Mutational analysis of a minibinder against Sphingomonas PCu(A)C

The target is the copper chaperone PCu(A)C from Sphingomonas, and the sequence used may represent one domain of the protein.

Target sequence: MRYLANLLPLLMITGCGSPAAPEVMVTEVWARAVAPGQTTGAVYMTIANKGDDGDRLLAAKASVAPSAMLHRSTTTNGIVSMEMVKSLDIPAHGKAVLAPGGTHLMMTGLTVPLSPGDRFFVDFTFERSGHQTASGKVAVAGAR

The starting design is a 93-residue minibinder: MKLTLEIGKRFNRDDGRDDFEVNPTFVDDDGEVDKDVLWLDEDELARVLSDGVFPDFIDLILDSPVEDDPEKLVGRFTFEGEEARVILKALRR

Structure prediction before any mutation:
Amino acid sequence: MRYLANLLPLLMITGCGSPAAPEVMVTEVWARAVAPGQTTGAVYMTIANKGDDGDRLLAAKASVAPSAMLHRSTTTNGIVSMEMVKSLDIPAHGKAVLAPGGTHLMMTGLTVPLSPGDRFFVDFTFERSGHQTASGKVAVAGAR
Amino acid sequence: MKLTLEIGKRFNRDDGRDDFEVNPTFVDDDGEVDKDVLWLDEDELARVLSDGVFPDFIDLILDSPVEDDPEKLVGRFTFEGEEARVILKALRR
Repeated sequence: MRYLANLLPLLMITGCGSPAAPEVMVTEVWARAVAPGQTTGAVYMTIANKGDDGDRLLAAKASVAPSAMLHRSTTTNGIVSMEMVKSLDIPAHGKAVLAPGGTHLMMTGLTVPLSPGDRFFVDFTFERSGHQTASGKVAVAGAR
Repeated sequence: MKLTLEIGKRFNRDDGRDDFEVNPTFVDDDGEVDKDVLWLDEDELARVLSDGVFPDFIDLILDSPVEDDPEKLVGRFTFEGEEARVILKALRR
């Protein structure tokens, strides 16, 4: 009886259940077209988290650019401001939306144009979820 | 390195047009600060912003009203590392 009682508490402490964790998924990855001679571009997406814990996007790399960084833009009292951000929080049971006029992934050092219908990949580094890859598509003209 | 652009839309007495007063502040890797004042027309500013800044905001800035107050801005952009180099190159042309 002593061994069974002690084993039950130890099994419950070490239990087979998973601890709370994020469950991130990246969808709707797209970029604006980039004309010849342009060296920057923007990537937009939705990052959902169905998990019970938050996560954080630390870095992203686009297959078509040597550099990509997260930026947040704001308009306050008629002043447009833009700054780099180090990371993006992905709340538990929530999402982060990267969309025109807000948060986005800025690509720099582009050497070739991006035409509507072109495809690319983005490699993500999440603090909790680790590495993920998503495919993206260059939007047709007039896409937002 | 770090580059900050502060931009206002002004009447430029030298050319009689509504142009952009661009005030770059550059901080090099040694922490040395250099400041300048540039006058860019609409096409020049659009080129600079398009090469290293988000095209999403170009029209908003270009369509801003002219401001009599010399301290009022239409945009403030901060660049670091490679982005700062791209913008600095675009300003030099």

The target site consists mostly of strands, with adjoining loops. It includes a stretch from I79 to M84, the neighbouring H71, M106 and T108, a segment from G37 to A42, and R32 and Y44. In the starting design, the binder's fourth strand pairs with target V80 and M82, while its second helix packs alongside. All structures and binding effects are computational predictions, with no experimental measurement behind them. Each mutant is built on, and compared with, the best design so far, called the working design.

The D51L/F54N/R76Q mutant, modelled against the target, shows a loss in affinity. No reliable bound structure emerges. In the working design, D51 grazes target Q38 to T40, F54 packs against target M82, H104 and M106, and R76 pairs with the target backbone. Removing the aromatic ring from a methionine-rich patch is a plausible cost, but the mutations cannot be separated.

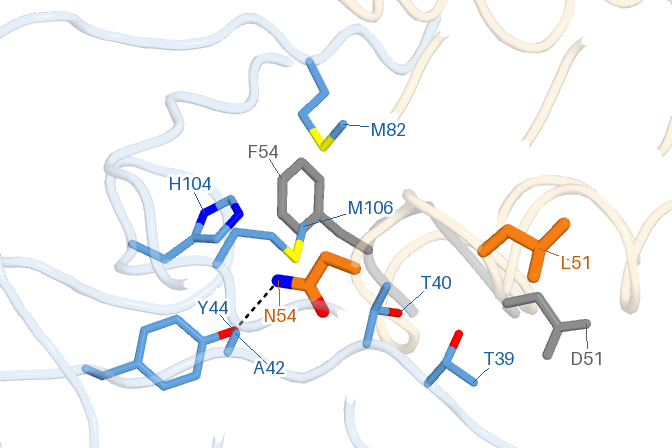
F54N and D51L are shown near target T39, T40, M82, H104 and M106, with old side chains gray, new ones orange and target residues blue. Only one of the repeated predictions is pictured each time, with dashes for its possible hydrogen bonds; some don't hold up in repeat predictions, and the text doesn't count them.

The S50T/L60F/E82D mutant is predicted to bind about as well as the working design, and is not kept. Where L60 packs on target V80, F60 also reaches target T75 and G78, with no evident net benefit. Binder positions 50 and 82 make marginal contact at most, before or after.

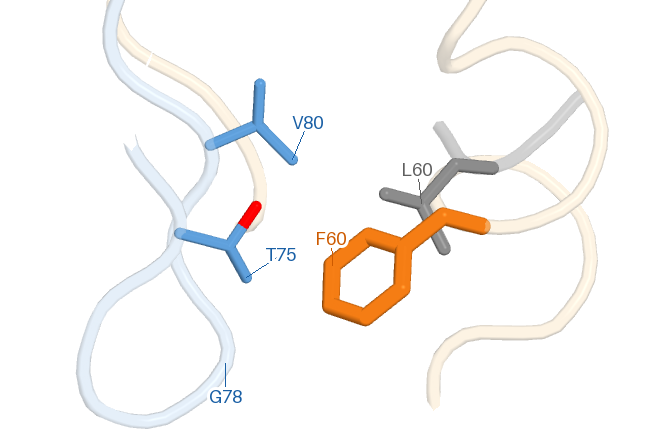
L60F is shown with target T75, G78 and V80.

For S50E/I61K/F79K, the predicted binding outlook is negative. The mutant has no dependable docked position. Lysines replace I61 and F79, which pack on target V80 and M82 respectively, and charges probably suit these nonpolar contacts poorly. S50E adds another charge near target Q38.

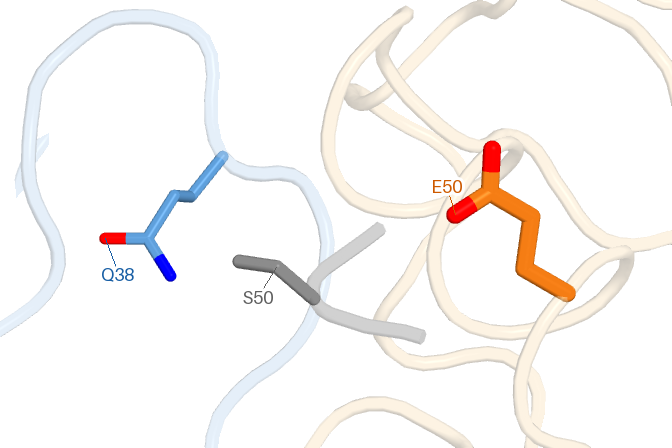
S50E is overlaid on the working design's pose beside target Q38.

The V86A mutant is expected to gain affinity, and becomes the working design. V86, in the third helix, only brushes target T39, whereas A86 packs on target T108. Binder F79 gains contact with target H71 and M106, and binder P55 with target R32. The smaller side chain appears to let the binder settle closer to the target.

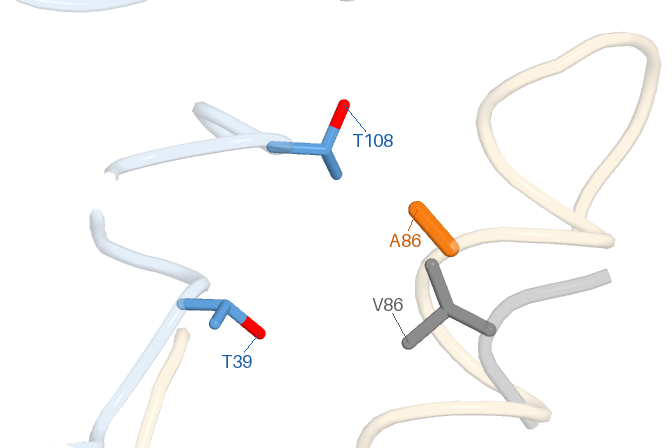
V86A is shown with target T39 and T108.

Modelling D51K gives a large loss in affinity. D51 now packs on target Q38 and hydrogen-bonds to target T40 and the backbone of T39. Lysine cannot accept hydrogen bonds through its side chain as aspartate does, which may matter in this background, although the mutant yields no trustworthy complex to inspect.

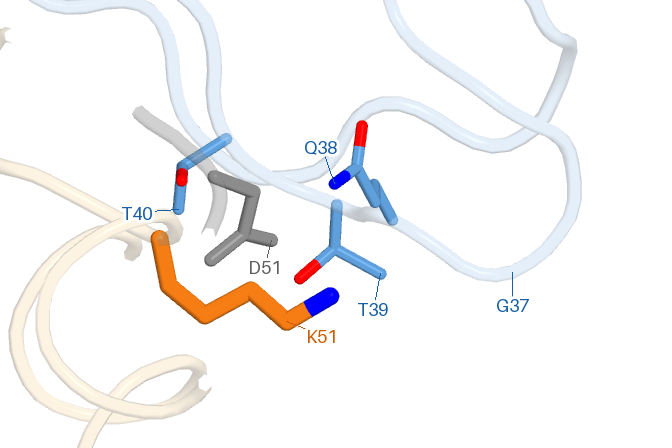
D51K is overlaid on the working design's pose beside target G37, Q38, T39 and T40.

The P55L/D56E/R76S mutant is predicted to bind more weakly. Its placement on the target is uncertain. D56 normally forms a salt bridge with target R32, hydrogen-bonds to Y44 and packs on P100, and the longer glutamate may not fit that arrangement. The changes to P55, which rests on target R32, and to the strand residue R76 could also contribute.

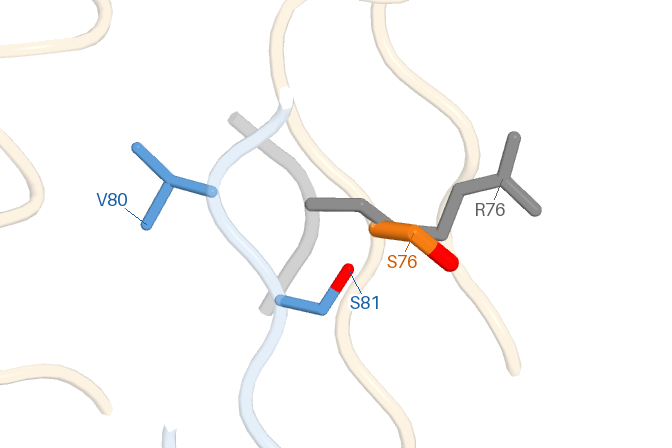
R76S is shown with target V80 and S81.

The computed outlook for R76M/F77A/E83M is unfavorable. No convincing complex forms in the model. Alanine removes the F77 ring that covers target V80 and M82, and methionine cannot reproduce the hydrogen bond from E83 to target H71. Either loss could matter, as could the change at binder position 76.

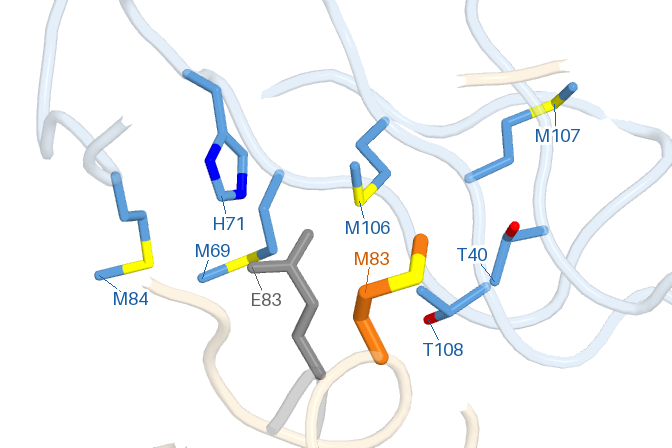
E83M is overlaid on the working design's pose near target M69, H71, M106 and T108.

The D56N mutant is expected to lose affinity. It too lacks a reliable bound structure. Asparagine is close to aspartate in size and can still hydrogen-bond, so the loss points to the negative charge, and its salt bridge with target R32, as the important feature.

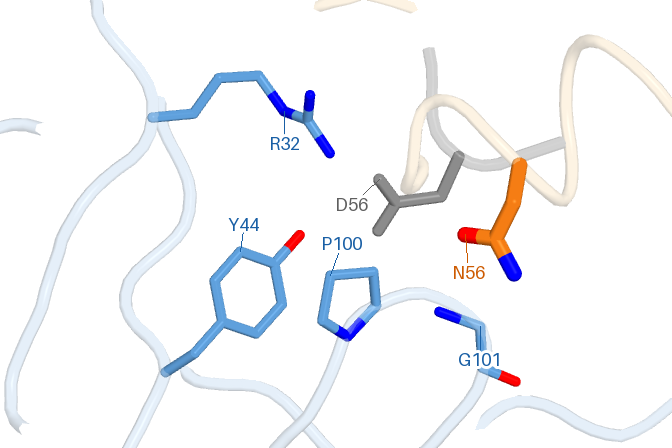
D56N is overlaid on the working design's pose with target R32, Y44, P100 and G101.

R93Y, modelled against the target, produces a large drop in affinity. The binder's terminal R93 hydrogen-bonds to the backbone of target G37, and a rigid, neutral tyrosine may be unable to replace it. With no dependable model of the mutant complex, this peripheral contact only partly explains so large an effect.

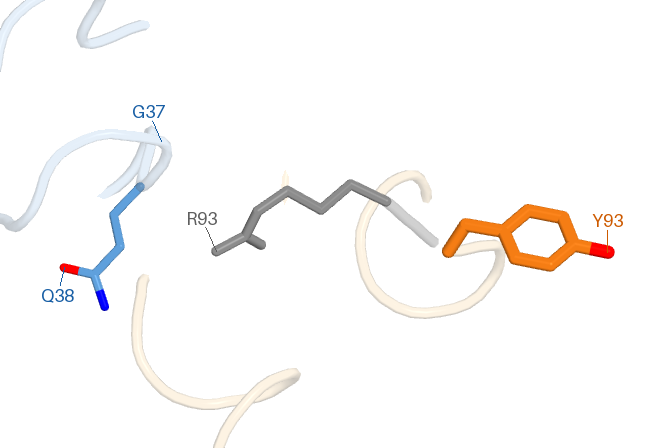
R93Y is overlaid on the working design's pose beside target G37 and Q38.

The F57D mutant is predicted to bind about the same, and is not adopted. F57 packs on target S73, V80 and G101, while D57 retains the V80 contact and hydrogen-bonds to S73. Nearby contacts shift in both directions. The polar interaction apparently offsets the lost ring, suggesting that this position need not be hydrophobic.

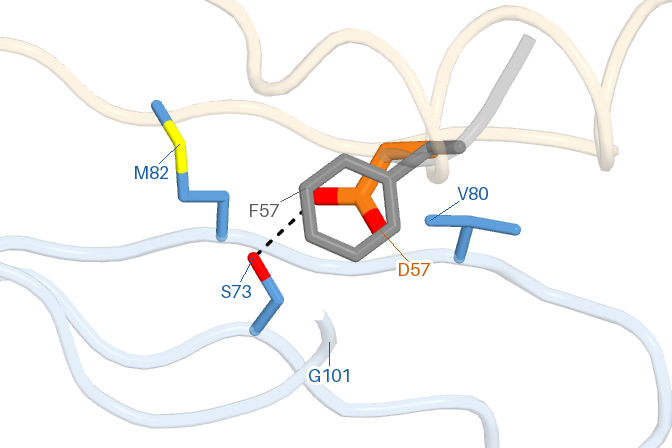
F57D is shown with target S73, V80, M82 and G101.

For V53A/P55E/G75A, the predicted outlook is positive, and all three mutations are carried forward. E55 replaces proline's packing on target R32 with a salt bridge, placing another acid beside that arginine. Binder position 53 moves from target M82 and H104 to M106, and binder F54 gains packing on M82. Binder position 75 remains in light contact with target I79 and V80. The salt bridge is an attractive explanation, but is not tested alone.

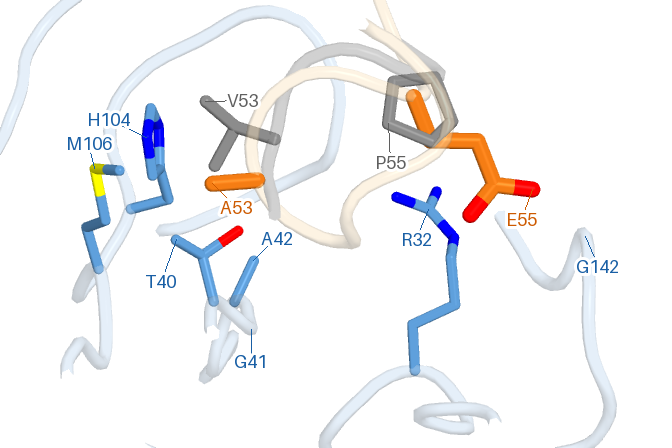
V53A and P55E are shown with target R32, T40, G41, H104 and M106.

The D51K/F57N/L60T/S64V mutant is expected to gain affinity, and becomes the working design. N57 and T60 both keep contact with target V80, although N57 gives up phenylalanine's packing on target S73 and M82. V64, like the serine before it, only skims target G78. K51 retains just a backbone hydrogen bond to target T40. Meanwhile, binder A53 shifts onto target T40 and G41, and binder A86 regains a T108 contact lost in the previous step. D51K was strongly unfavorable alone in an earlier background, so its effect seems to depend on its neighbours. No individual mutation can be credited.

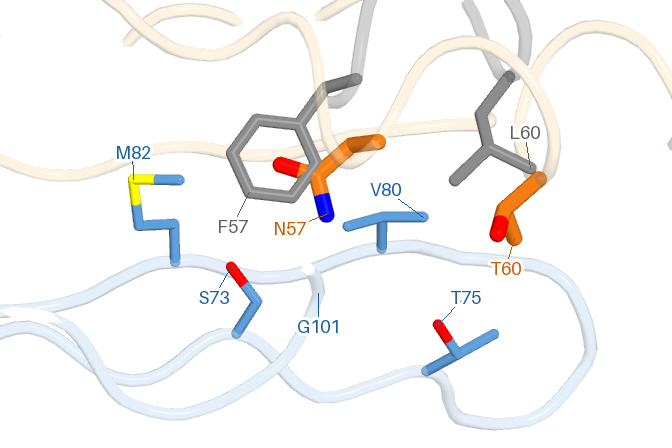
F57N and L60T are shown with target S73, T75, V80, M82 and G101.

Modelling E55K/F77W/A90G gives a loss in affinity. K55 still touches target R32, but like charges replace the salt bridge, which is a likely cost. W77 keeps packing on target M82, reaches S81 and hydrogen-bonds to the V80 backbone. G90 loses alanine's slight contact with target T39 and T40, and binder A86 and I87 both leave target T108.

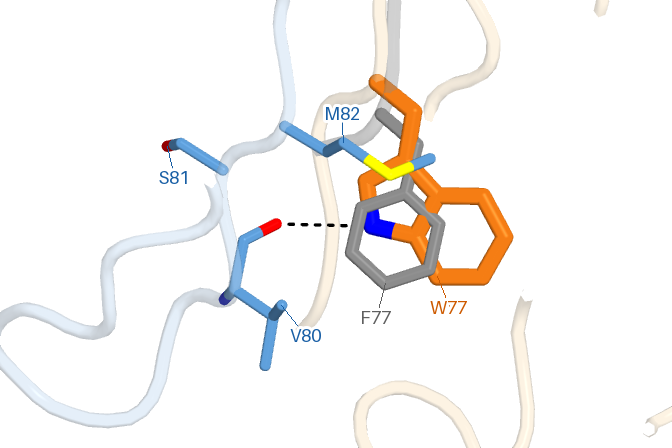
F77W is shown with target V80, S81 and M82.

The A53V mutant is predicted to bind far more weakly. Alanine lies against target T40 and G41, whereas valine turns to target M82, H104 and M106. Binder F54 loses its M106 contact, and the backbone hydrogen bond from binder S50 to target Q38 disappears. The branched side chain probably cannot fit the alanine's position and competes with F54 instead, consistent with the earlier gain that included V53A.

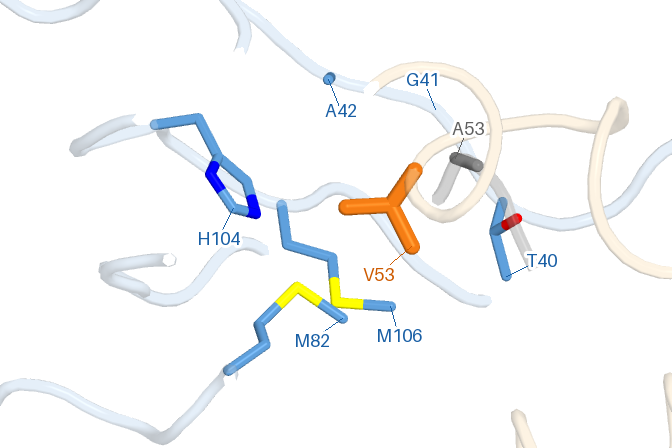
A53V is shown with target T40, G41, M82, H104 and M106.

The computed outlook for D56L/T78L/E80Y/A86T is strongly negative. The complex cannot be modelled with confidence. Leucine removes the D56 charge facing target R32, and threonine restores branching where A86 meets target T108, both at positions already shown to be sensitive. The effects of changing T78, whose backbone pairs with target M82, and E80, at the fringe near target M84, remain unresolved.

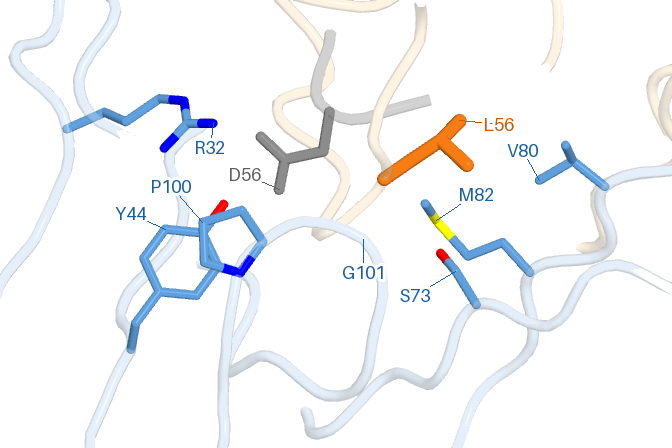
D56L is overlaid on the working design's pose near target R32, Y44, P100 and G101.

The E55Q/D59E/R76Y mutant is expected to lose much of its affinity. Q55 packs on target R32 without a salt bridge, and binder A53 leaves target T40 and G41. Y76 preserves the backbone pairing with target V80 and M82, and binder position 59 has no stable target contact in either form. The result again suggests a preference for an acid at position 55, though it does not isolate one.

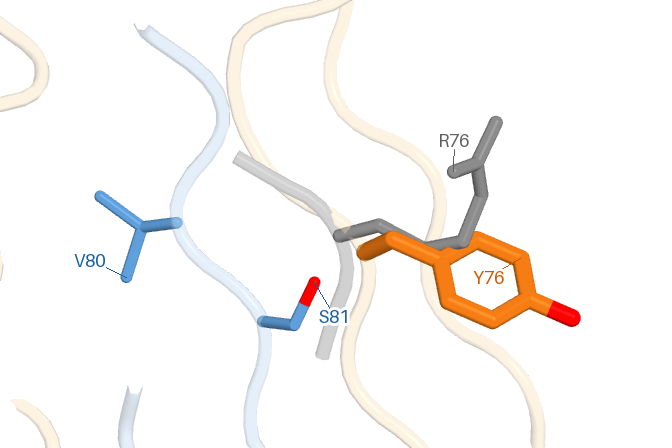
R76Y is shown with target V80 and S81.

N57L, modelled against the target, causes a large loss in affinity. Leucine adds packing on target S73 to asparagine's contact with V80, but binder A53 loses target T40 and binder A86 loses target T108. The local gain may come at the expense of the wider fit. Size or hydrophobicity alone is an incomplete explanation, since phenylalanine and aspartate performed alike here in an earlier background.

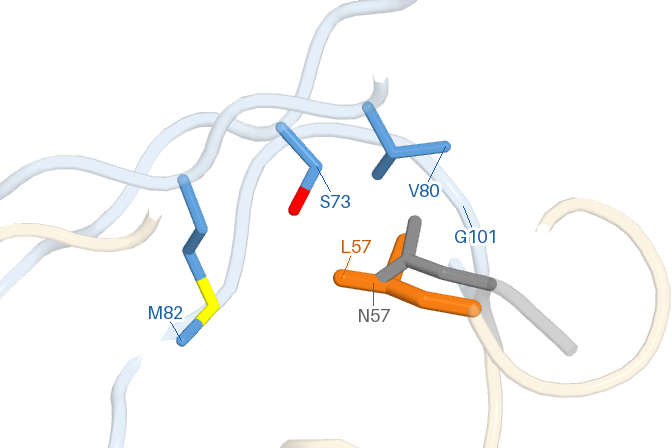
N57L is shown with target S73, V80, M82 and G101.

The V74H/R76H/E83I mutant is predicted to bind much more weakly. It gives no reliable docked structure. Both histidines fall on the strand that pairs with target V80 and M82, where replacing the strand-favoring valine may disturb the backbone. Isoleucine also removes the side chain through which E83 hydrogen-bonds to target H71.

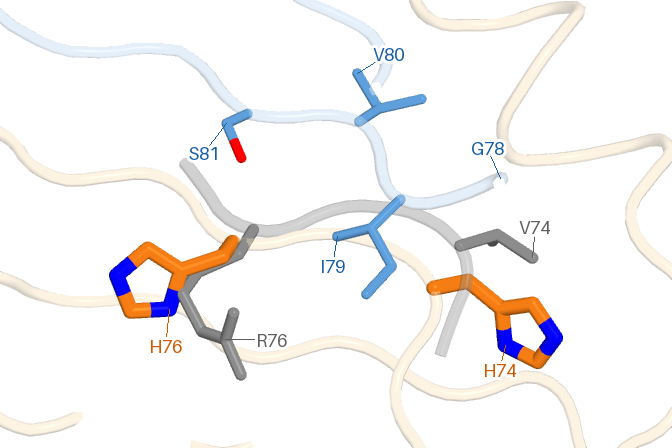
R76H and V74H are shown with target G78, I79, V80 and S81.

The best design overall carries D51K, V53A, P55E, F57N, L60T, S64V, G75A and V86A. It is predicted to bind far better than the starting design, and its interface is modelled with confidence.

Final sequence: MKLTLEIGKRFNRDDGRDDFEVNPTFVDDDGEVDKDVLWLDEDELARVLSKGAFEDNIDTILDVPVEDDPEKLVARFTFEGEEARAILKALRR

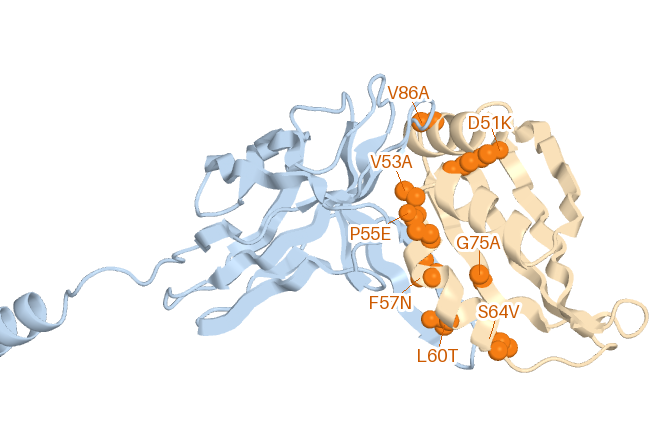
The final complex is shown with the target in pale blue, the binder in pale orange and side chains that differ from the start as orange spheres.

The predictions favor a binder that pairs an edge strand with target V80 and M82, here through the backbones of V74, R76 and T78. Around that strand, aromatic F54, F77 and F79 cover target M82 and its neighbours V80, M106 and H71, while L73 packs on target I79. Target R32 is best met by acids at binder positions 55 and 56, with the clearest evidence for D56, which also bonds to target Y44. E83 supplies a polar partner for target H71, although its contribution is never isolated.

Close fit is favored over added bulk. Alanine suits binder position 53, against target T40 and G41, and position 86, against target T108. Small polar residues at binder positions 57 and 60 suffice beside target V80. The predictions argue against neutral or positive residues facing target R32, valine at binder positions 53 and 86, leucine in place of N57 and tyrosine in place of R93. They also caution against stripping the aromatic cover from the target's methionines, and against assuming that a mutation such as D51K behaves alike in every background.